The target is aspartate racemase from Alkaliphilus serpentinus.

Target sequence: MCFNELKKEINIPILNIIDETIKKVGSNRKITIFATETTFNSGLYQEGLSNSDNQFIFKDSWQERINTIIQMIKETRELYEIGFYWDELIKDAIETDVVDIIIACTDLSVLKNNFSDKVNFIDSSQVLAESVEKEYLKY

Starting minibinder sequence: RLDPKEIRELVKEVIKEAFEEAKEEGLSSAEAVERAAELLSERLKERGDPFPVVVVLANFDVV

Modelled complex:
Amino acid sequence: MCFNELKKEINIPILNIIDETIKKVGSNRKITIFATETTFNSGLYQEGLSNSDNQFIFKDSWQERINTIIQMIKETRELYEIGFYWDELIKDAIETDVVDIIIACTDLSVLKNNFSDKVNFIDSSQVLAESVEKEYLKY
Amino acid sequence: RLDPKEIRELVKEVIKEAFEEAKEEGLSSAEAVERAAELLSERLKERGDPFPVVVVLANFDVV
Repeated sequence: MCFNELKKEINIPILNIIDETIKKVGSNRKITIFATETTFNSGLYQEGLSNSDNQFIFKDSWQERINTIIQMIKETRELYEIGFYWDELIKDAIETDVVDIIIACTDLSVLKNNFSDKVNFIDSSQVLAESVEKEYLKY
Repeated sequence: RLDPKEIRELVKEVIKEAFEEAKEEGLSSAEAVERAAELLSERLKERGDPFPVVVVLANFDVV
């Protein structure tokens, strides 16, 4: 049973992490996505964002840098070392005039996001949690 | 009834746990999505909370 068919047949909240995350992005925004290579290559976020005149920005070298950061987290490397690479990636995104950074990887969600005065961070797991809370409050 | 912080933390724990379980068991994307939905329901029931919600993770690497 696909997602849309399930919503029609049962009257309970069904929350899709991608749909809820995309709802947090306005229109006419310059956006990038920091996620696993699998998530990026799925194109699901890119497809969802295309309907609002948003500009998706992603440089060729960023995915390898993200993959490296994820691996460092899994190897339990020192926070100051991981943080350095994370900060550099964020700064490079800011230099492309990105205004929204979607973080769509639970491993990356543990990192501290500096430069929040210059760019907006949208974490998919945090967004989903907030959407569930919103439905819970109505219940 | 859970307070707002408790429900947010539960959801984040469920997402993380479902992701780790899928990796350990070699689940397909479809199996992983189904498991995440089941896990949230199970955790709420363990706390005696009948809150009916289904969460869908379209791709486990996306969470």

All structures and binding effects here are model predictions, not experimental findings.

## Step 1: V62L

Is the V62L variant predicted to bind the target more tightly or more loosely than the starting binder?

Result: More tightly. In the binder's C-terminal loop, valine grazes target A104 and C105, while the longer leucine brushes T36 instead. Such faint contacts do not explain the gain. This variant becomes the running best, on which substitutions are made until another surpasses it.

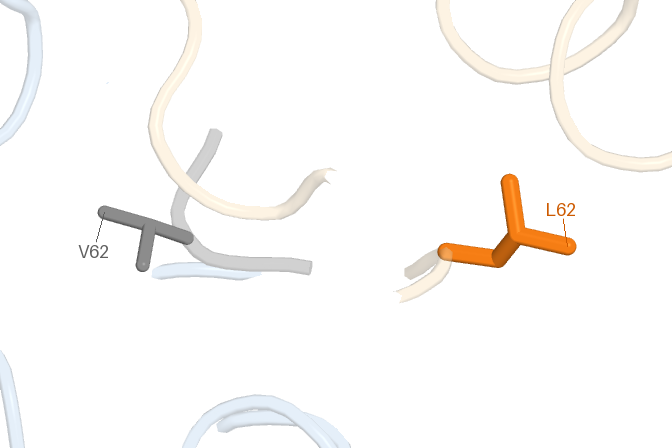
V62L, with the old binder overlaid on the new pose: the old side chain is gray, the new one orange, and target residues, blue when shown, are too distant to draw. The close-ups each come from a single predicted structure, whose polar contacts are dashed; the text counts only contacts that most of the models share.

## Step 2: F19H

Say whether F19H raises predicted binding.

Result: It does, and H19 is carried forward. Phenylalanine in the binder's first helix rests against target T106, whereas histidine makes no consistent contact. A more polar ring may suit the neighborhood of target D107, but these contacts do not establish that.

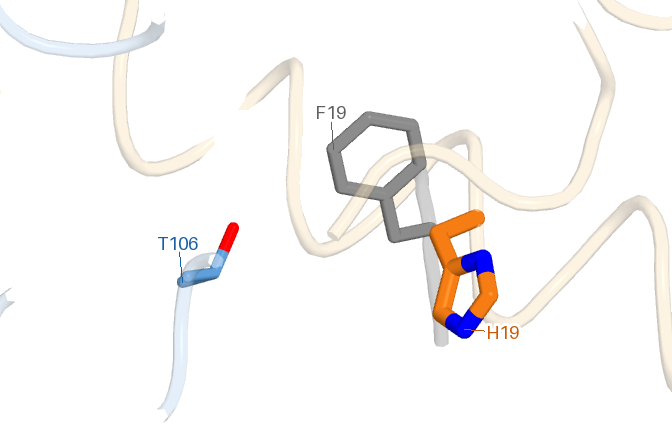
F19H beside target T106.

## Step 3: V53P and V63Q

Is predicted binding worse or better with V53P and V63Q?

Result: Neither; it is about the same, and the running best stands. Binder loop residue 53 goes from packing against target P13 to skimming I12 and P13, and the terminal glutamine loses valine's faint contact with target T36 and T39. The pose shifts: binder V55 gains a backbone hydrogen bond to target P13, while binder I7 leaves target V132. Gains and losses may cancel.

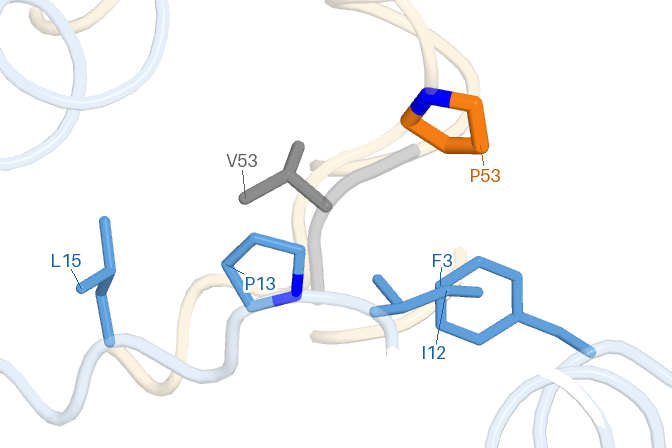
V53P with target F3, I12, P13 and L15.

## Step 4: I7P and F51L

Should the variant with I7P and F51L bind more tightly or more loosely than the running best?

Result: Far more loosely, by prediction, so both are discarded. Binder I7, in the first helix, and F51, in a loop, flank target Y136; I7 also meets V132 and E133, and F51 meets E135 and Y139. The variant has no reliable pose. Proline can disrupt a helix and leucine lacks an aromatic face, so either could be responsible.

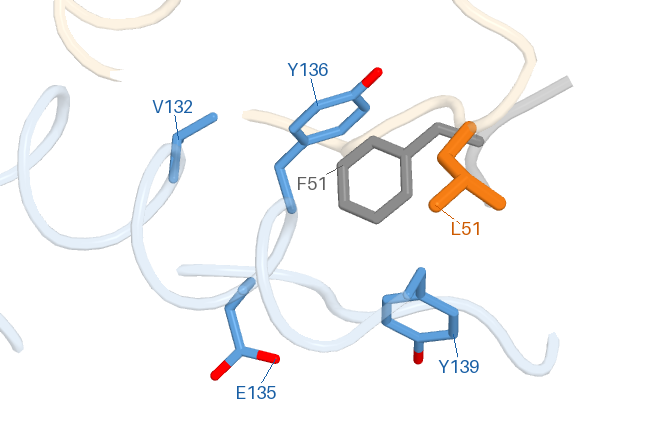
F51L with target V132, E135, Y136 and Y139.

## Step 5: V63M

Say whether V63M raises computed binding.

Result: It doesn't; it lowers it, and V63 stays. At the binder's C-terminus, methionine trades valine's light touch on target T36 and T39 for packing against I17, T106 and S125. However, binder I7 and V11 lose target V132 and L128, respectively. Accommodating the longer side chain may cost hydrophobic packing along the helix.

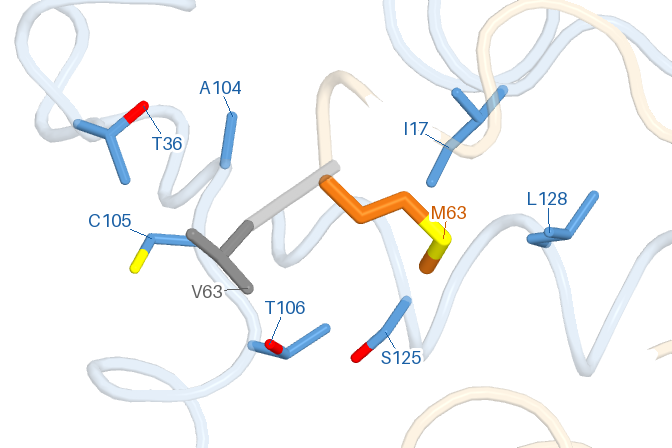
V63M with target residues including I17, T106 and S125.

## Step 6: I7V and V54Y

Is modelled binding worse or better with I7V and V54Y?

Result: Better, and both are carried forward. On the binder's strand, Y54 keeps the backbone hydrogen bonds to target P13 and L15 and the packing against I14, and its larger ring also reaches F3. In the helix, the smaller V7 retains only target Y136, while nearby binder P4 gains Y136 and L137. Either change could improve the fit, and neither is tested alone.

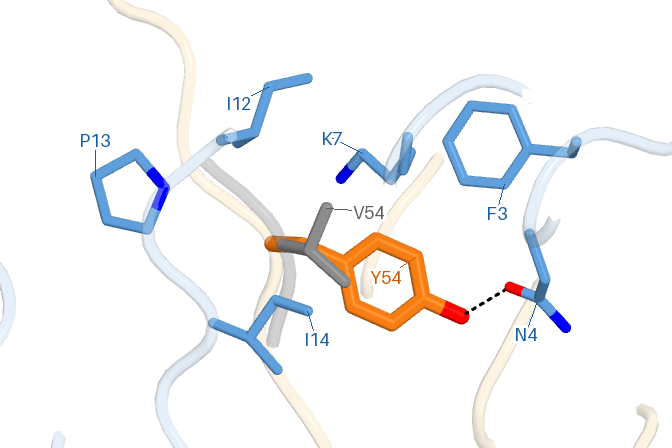
V54Y with target residues including F3, P13 and I14.

## Step 7: V53P

Is the V53P variant expected to bind more tightly or more loosely than the running best?

Result: Much more loosely, so V53 stays. Valine, just before the binder's strand, lightly contacts target I12, P13, L15 and V132; proline holds none of these. The pose shifts, binder Y54 loses its backbone bond to target P13, and binder F51 leaves target E135 and Y136. Proline's rigid backbone may misalign the strand, though its tolerance in step 3 suggests that the surrounding sequence matters.

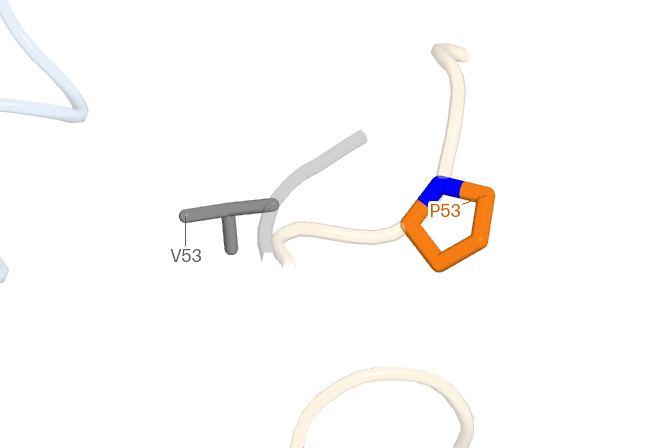
V53P, with the old binder overlaid on the new pose and no target residue within drawing range.

## Step 8: L57V

Say whether L57V raises predicted binding.

Result: It does, and V57 joins the running best. Just past the binder's strand, leucine packs against target I17, while valine only grazes I17 and L128. Binder N59 gains a hydrogen bond to target S124, so the shorter side chain may let this loop settle into a better position.

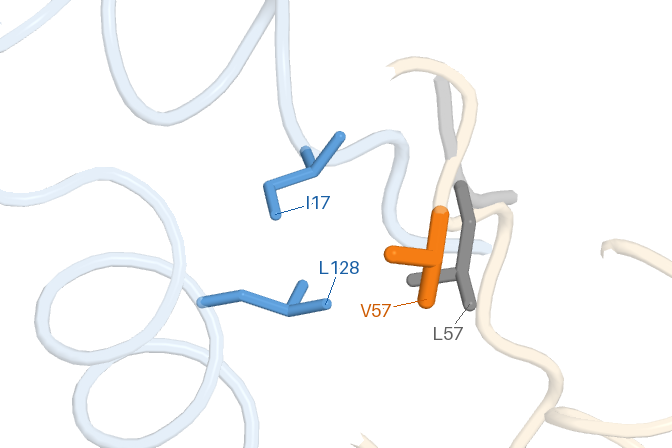
L57V with target I17 and L128.

## Step 9: F51I

Is computed binding worse or better with F51I?

Result: Far worse, and F51 stays. The binder's phenylalanine lies against target E135, Y136 and Y139; with isoleucine, no dependable pose emerges. Together with the leucine variant in step 4, this suggests that the target's tyrosines call for a broad aromatic ring and that hydrophobicity alone is insufficient.

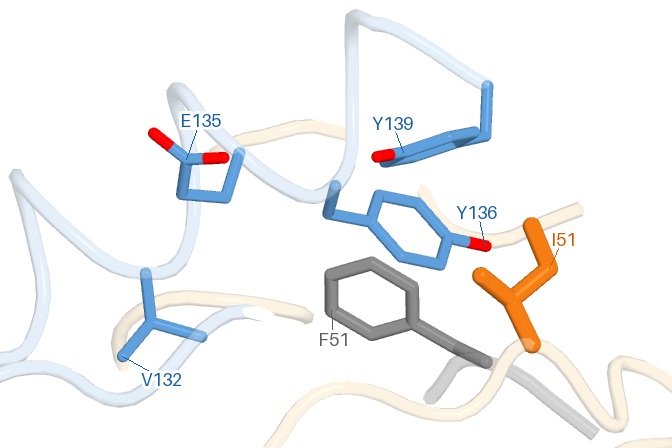
F51I with target V132, E135, Y136 and Y139.

## Step 10: V53P and A58Q

Should the variant with V53P and A58Q bind more tightly or more loosely than the running best?

Result: Far more loosely in the prediction, so neither is kept. The pose shifts, moving binder residue 53 from target V132 to Y136 and Y139. Binder loop residue 58 leaves target I18, packs against I14 and N16, and forms hydrogen bonds with N16 and the L15 and I17 backbone. Binder V56 holds that backbone in the running best, so the strand has probably slipped out of register. V53P is the likelier cause, given step 7.

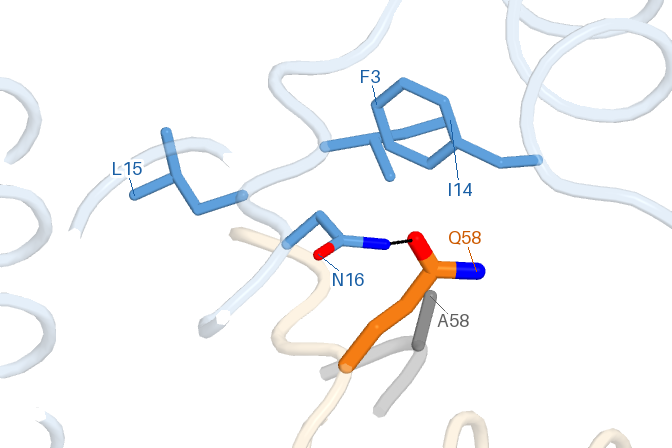
A58Q near target F3, I14, L15 and N16, with the old binder overlaid on the new pose.

## Step 11: K12L and P50V

Say whether K12L with P50V raises modelled binding.

Result: It doesn't; binding is flat, and neither is adopted. In the binder's first helix, leucine gives up lysine's hydrogen bond to target Q126 but keeps the packing against Q126 and A129 and adds S125, perhaps an even trade. Binder loop residue 50 only skims target Y139 as either proline or valine.

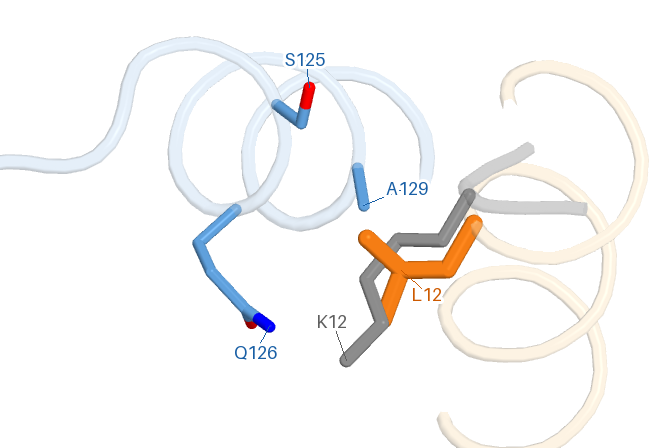
K12L with target S125, Q126 and A129.

## Step 12: R1H and V53P

Is predicted binding worse or better with R1H and V53P?

Result: Much worse, and both are dropped. At the binder's N-terminus, histidine keeps arginine's packing and hydrogen bond with target Y139 and adds Y136 and L137. But the pose shifts, binder residue 53 again leaves target V132 for Y136 and Y139, and binder P4 loses target Y136 and L137. The resemblance to step 10 points toward the proline.

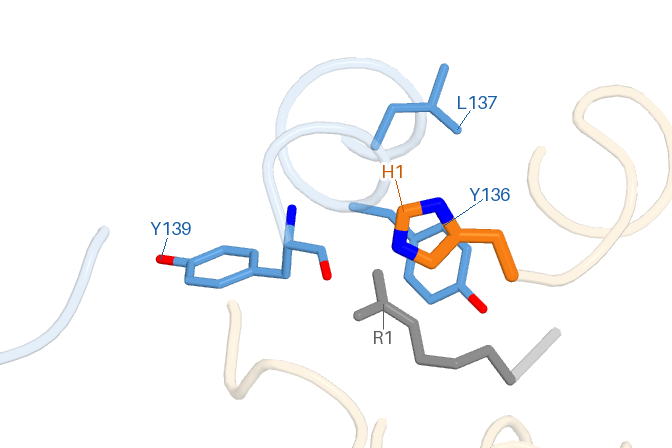
R1H with target Y136, L137 and Y139.

## Step 13: R1H

With R1H alone, is the binder predicted to hold more tightly or more loosely than the running best?

Result: More loosely, so R1 stays. The binder's arginine packs against target Y139 and hydrogen-bonds to its backbone, whereas histidine here merely brushes Y136. Arginine's length and flexibility may make Y139 easier to reach, since histidine manages it only in the shifted pose of step 12.

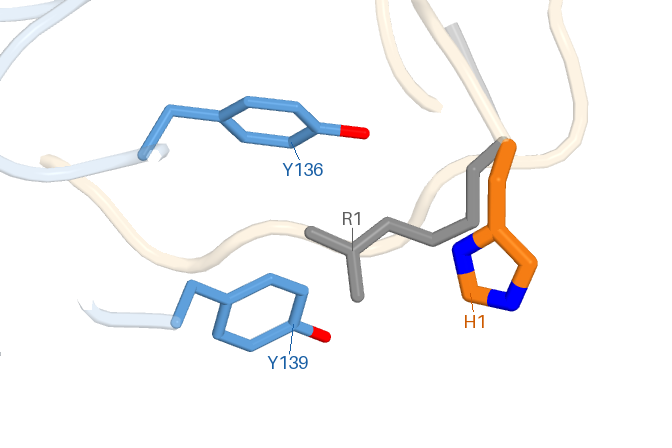
R1H with target Y136 and Y139.

## Step 14: R8A and D61E

Say whether R8A with D61E raises computed binding.

Result: It doesn't; it lowers it sharply, and neither is kept. Binder R8, in the first helix, forms a salt bridge with target E133 and packs along A129, E130 and E133; alanine retains only A129. Binder loop residue 61 leaves target T36 to hydrogen-bond with Y45, while binder H19 and K23 lose target D107. Losing charge pairs with this acidic surface plausibly hurts.

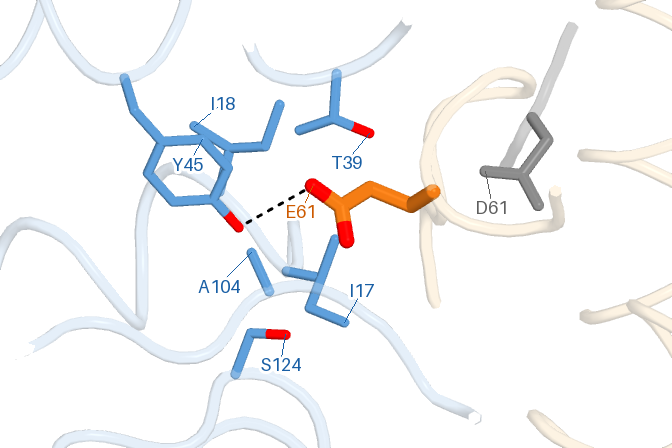
D61E near target residues including T39 and Y45, with the old binder overlaid on the new pose.

## Step 15: D61E

Is predicted binding worse or better with D61E alone?

Result: Neither; it is essentially unchanged, and D61 stays. Both acidic side chains rest against target T36, and glutamate avoids aspartate's close approach to the like-charged target D107, without evident benefit. This implicates R8A in step 14, although that substitution is never tested alone.

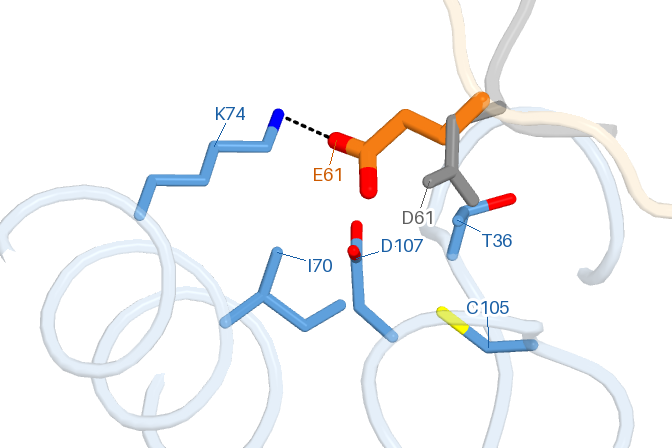
D61E with target residues including T36, K74 and D107.

## Step 16: P4V

Is the P4V variant expected to bind more tightly or more loosely than the running best?

Result: Far more loosely, so P4 stays. At the start of the binder's first helix, proline nestles against target E133, Y136 and L137. Valine yields no trustworthy pose. Proline's compact ring may both fit this patch and help start the helix.

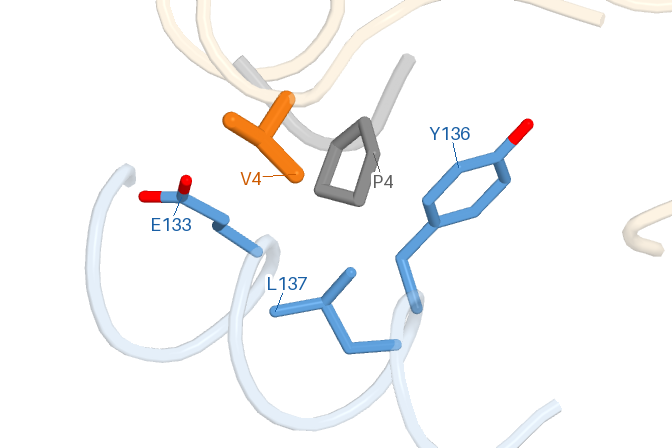
P4V with target E133, Y136 and L137.

## Step 17: N59V

Say whether N59V raises modelled binding.

Result: It doesn't; it lowers it greatly, and N59 stays. In the binder's C-terminal loop, asparagine packs against target I17 and A104 and hydrogen-bonds to S124. Valine's side chain cannot form that bond and finds no stable contact. Binder H19 also loses target T106 and D107, suggesting that N59 anchors this whole end of the interface.

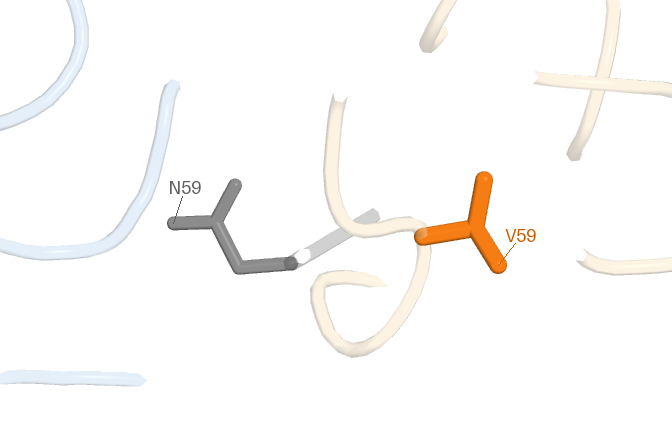
N59V, with the old binder overlaid on the new pose and no target residue near enough to draw.

## Step 18: V56A and F60L

Is computed binding worse or better with V56A and F60L?

Result: Worse, and neither is kept. On the binder's strand, alanine preserves valine's backbone bonds to target L15 and I17 and its packing against N16. Binder loop residue 60 trades a graze of target T106 for packing against T38 and T39 and a backbone hydrogen bond to T39, while binder K23 loses its salt bridge to target D107. That loss, or alanine's weaker strand preference, could explain the decline.

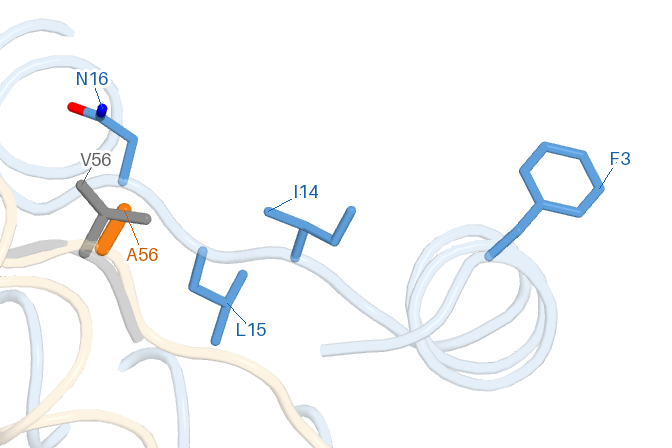
V56A with target F3, I14, L15 and N16.

## What this target wants

The best design overall comes from step 8. It carries I7V, F19H, V54Y, L57V and V62L, and is predicted to bind far better than the start.

Final sequence: RLDPKEVRELVKEVIKEAHEEAKEEGLSSAEAVERAAELLSERLKERGDPFPVYVVVANFDLV

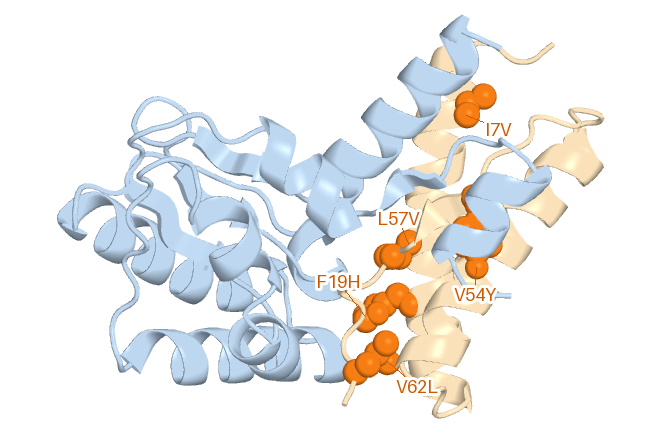
The final complex, with the target pale blue, the binder pale orange and side chains that differ from the start as orange spheres.

The predictions favor surrounding target Y136 and Y139 with an aromatic ring at binder position 51, proline at 4 and a long arginine at 1. They also favor a binder strand whose Y54 and V56 pair with the target backbone at P13, L15 and I17, followed by a compact valine at 57 and a hydrogen-bonding asparagine at 59 for target S124.

The target's acidic residues appear to want positive or polar partners: binder R8 for target E133, and binder K23 and H19 for target D107, to which H19 hydrogen-bonds in the final model. Binder positions 12, 50 and 61 seem more forgiving.

The predictions disfavor aliphatic replacements for binder F51, valine at 4 or 59, histidine at 1, methionine at 63 and, in the improved binder, proline at 53. New contacts bring little predicted benefit when they displace the ones that hold the pose.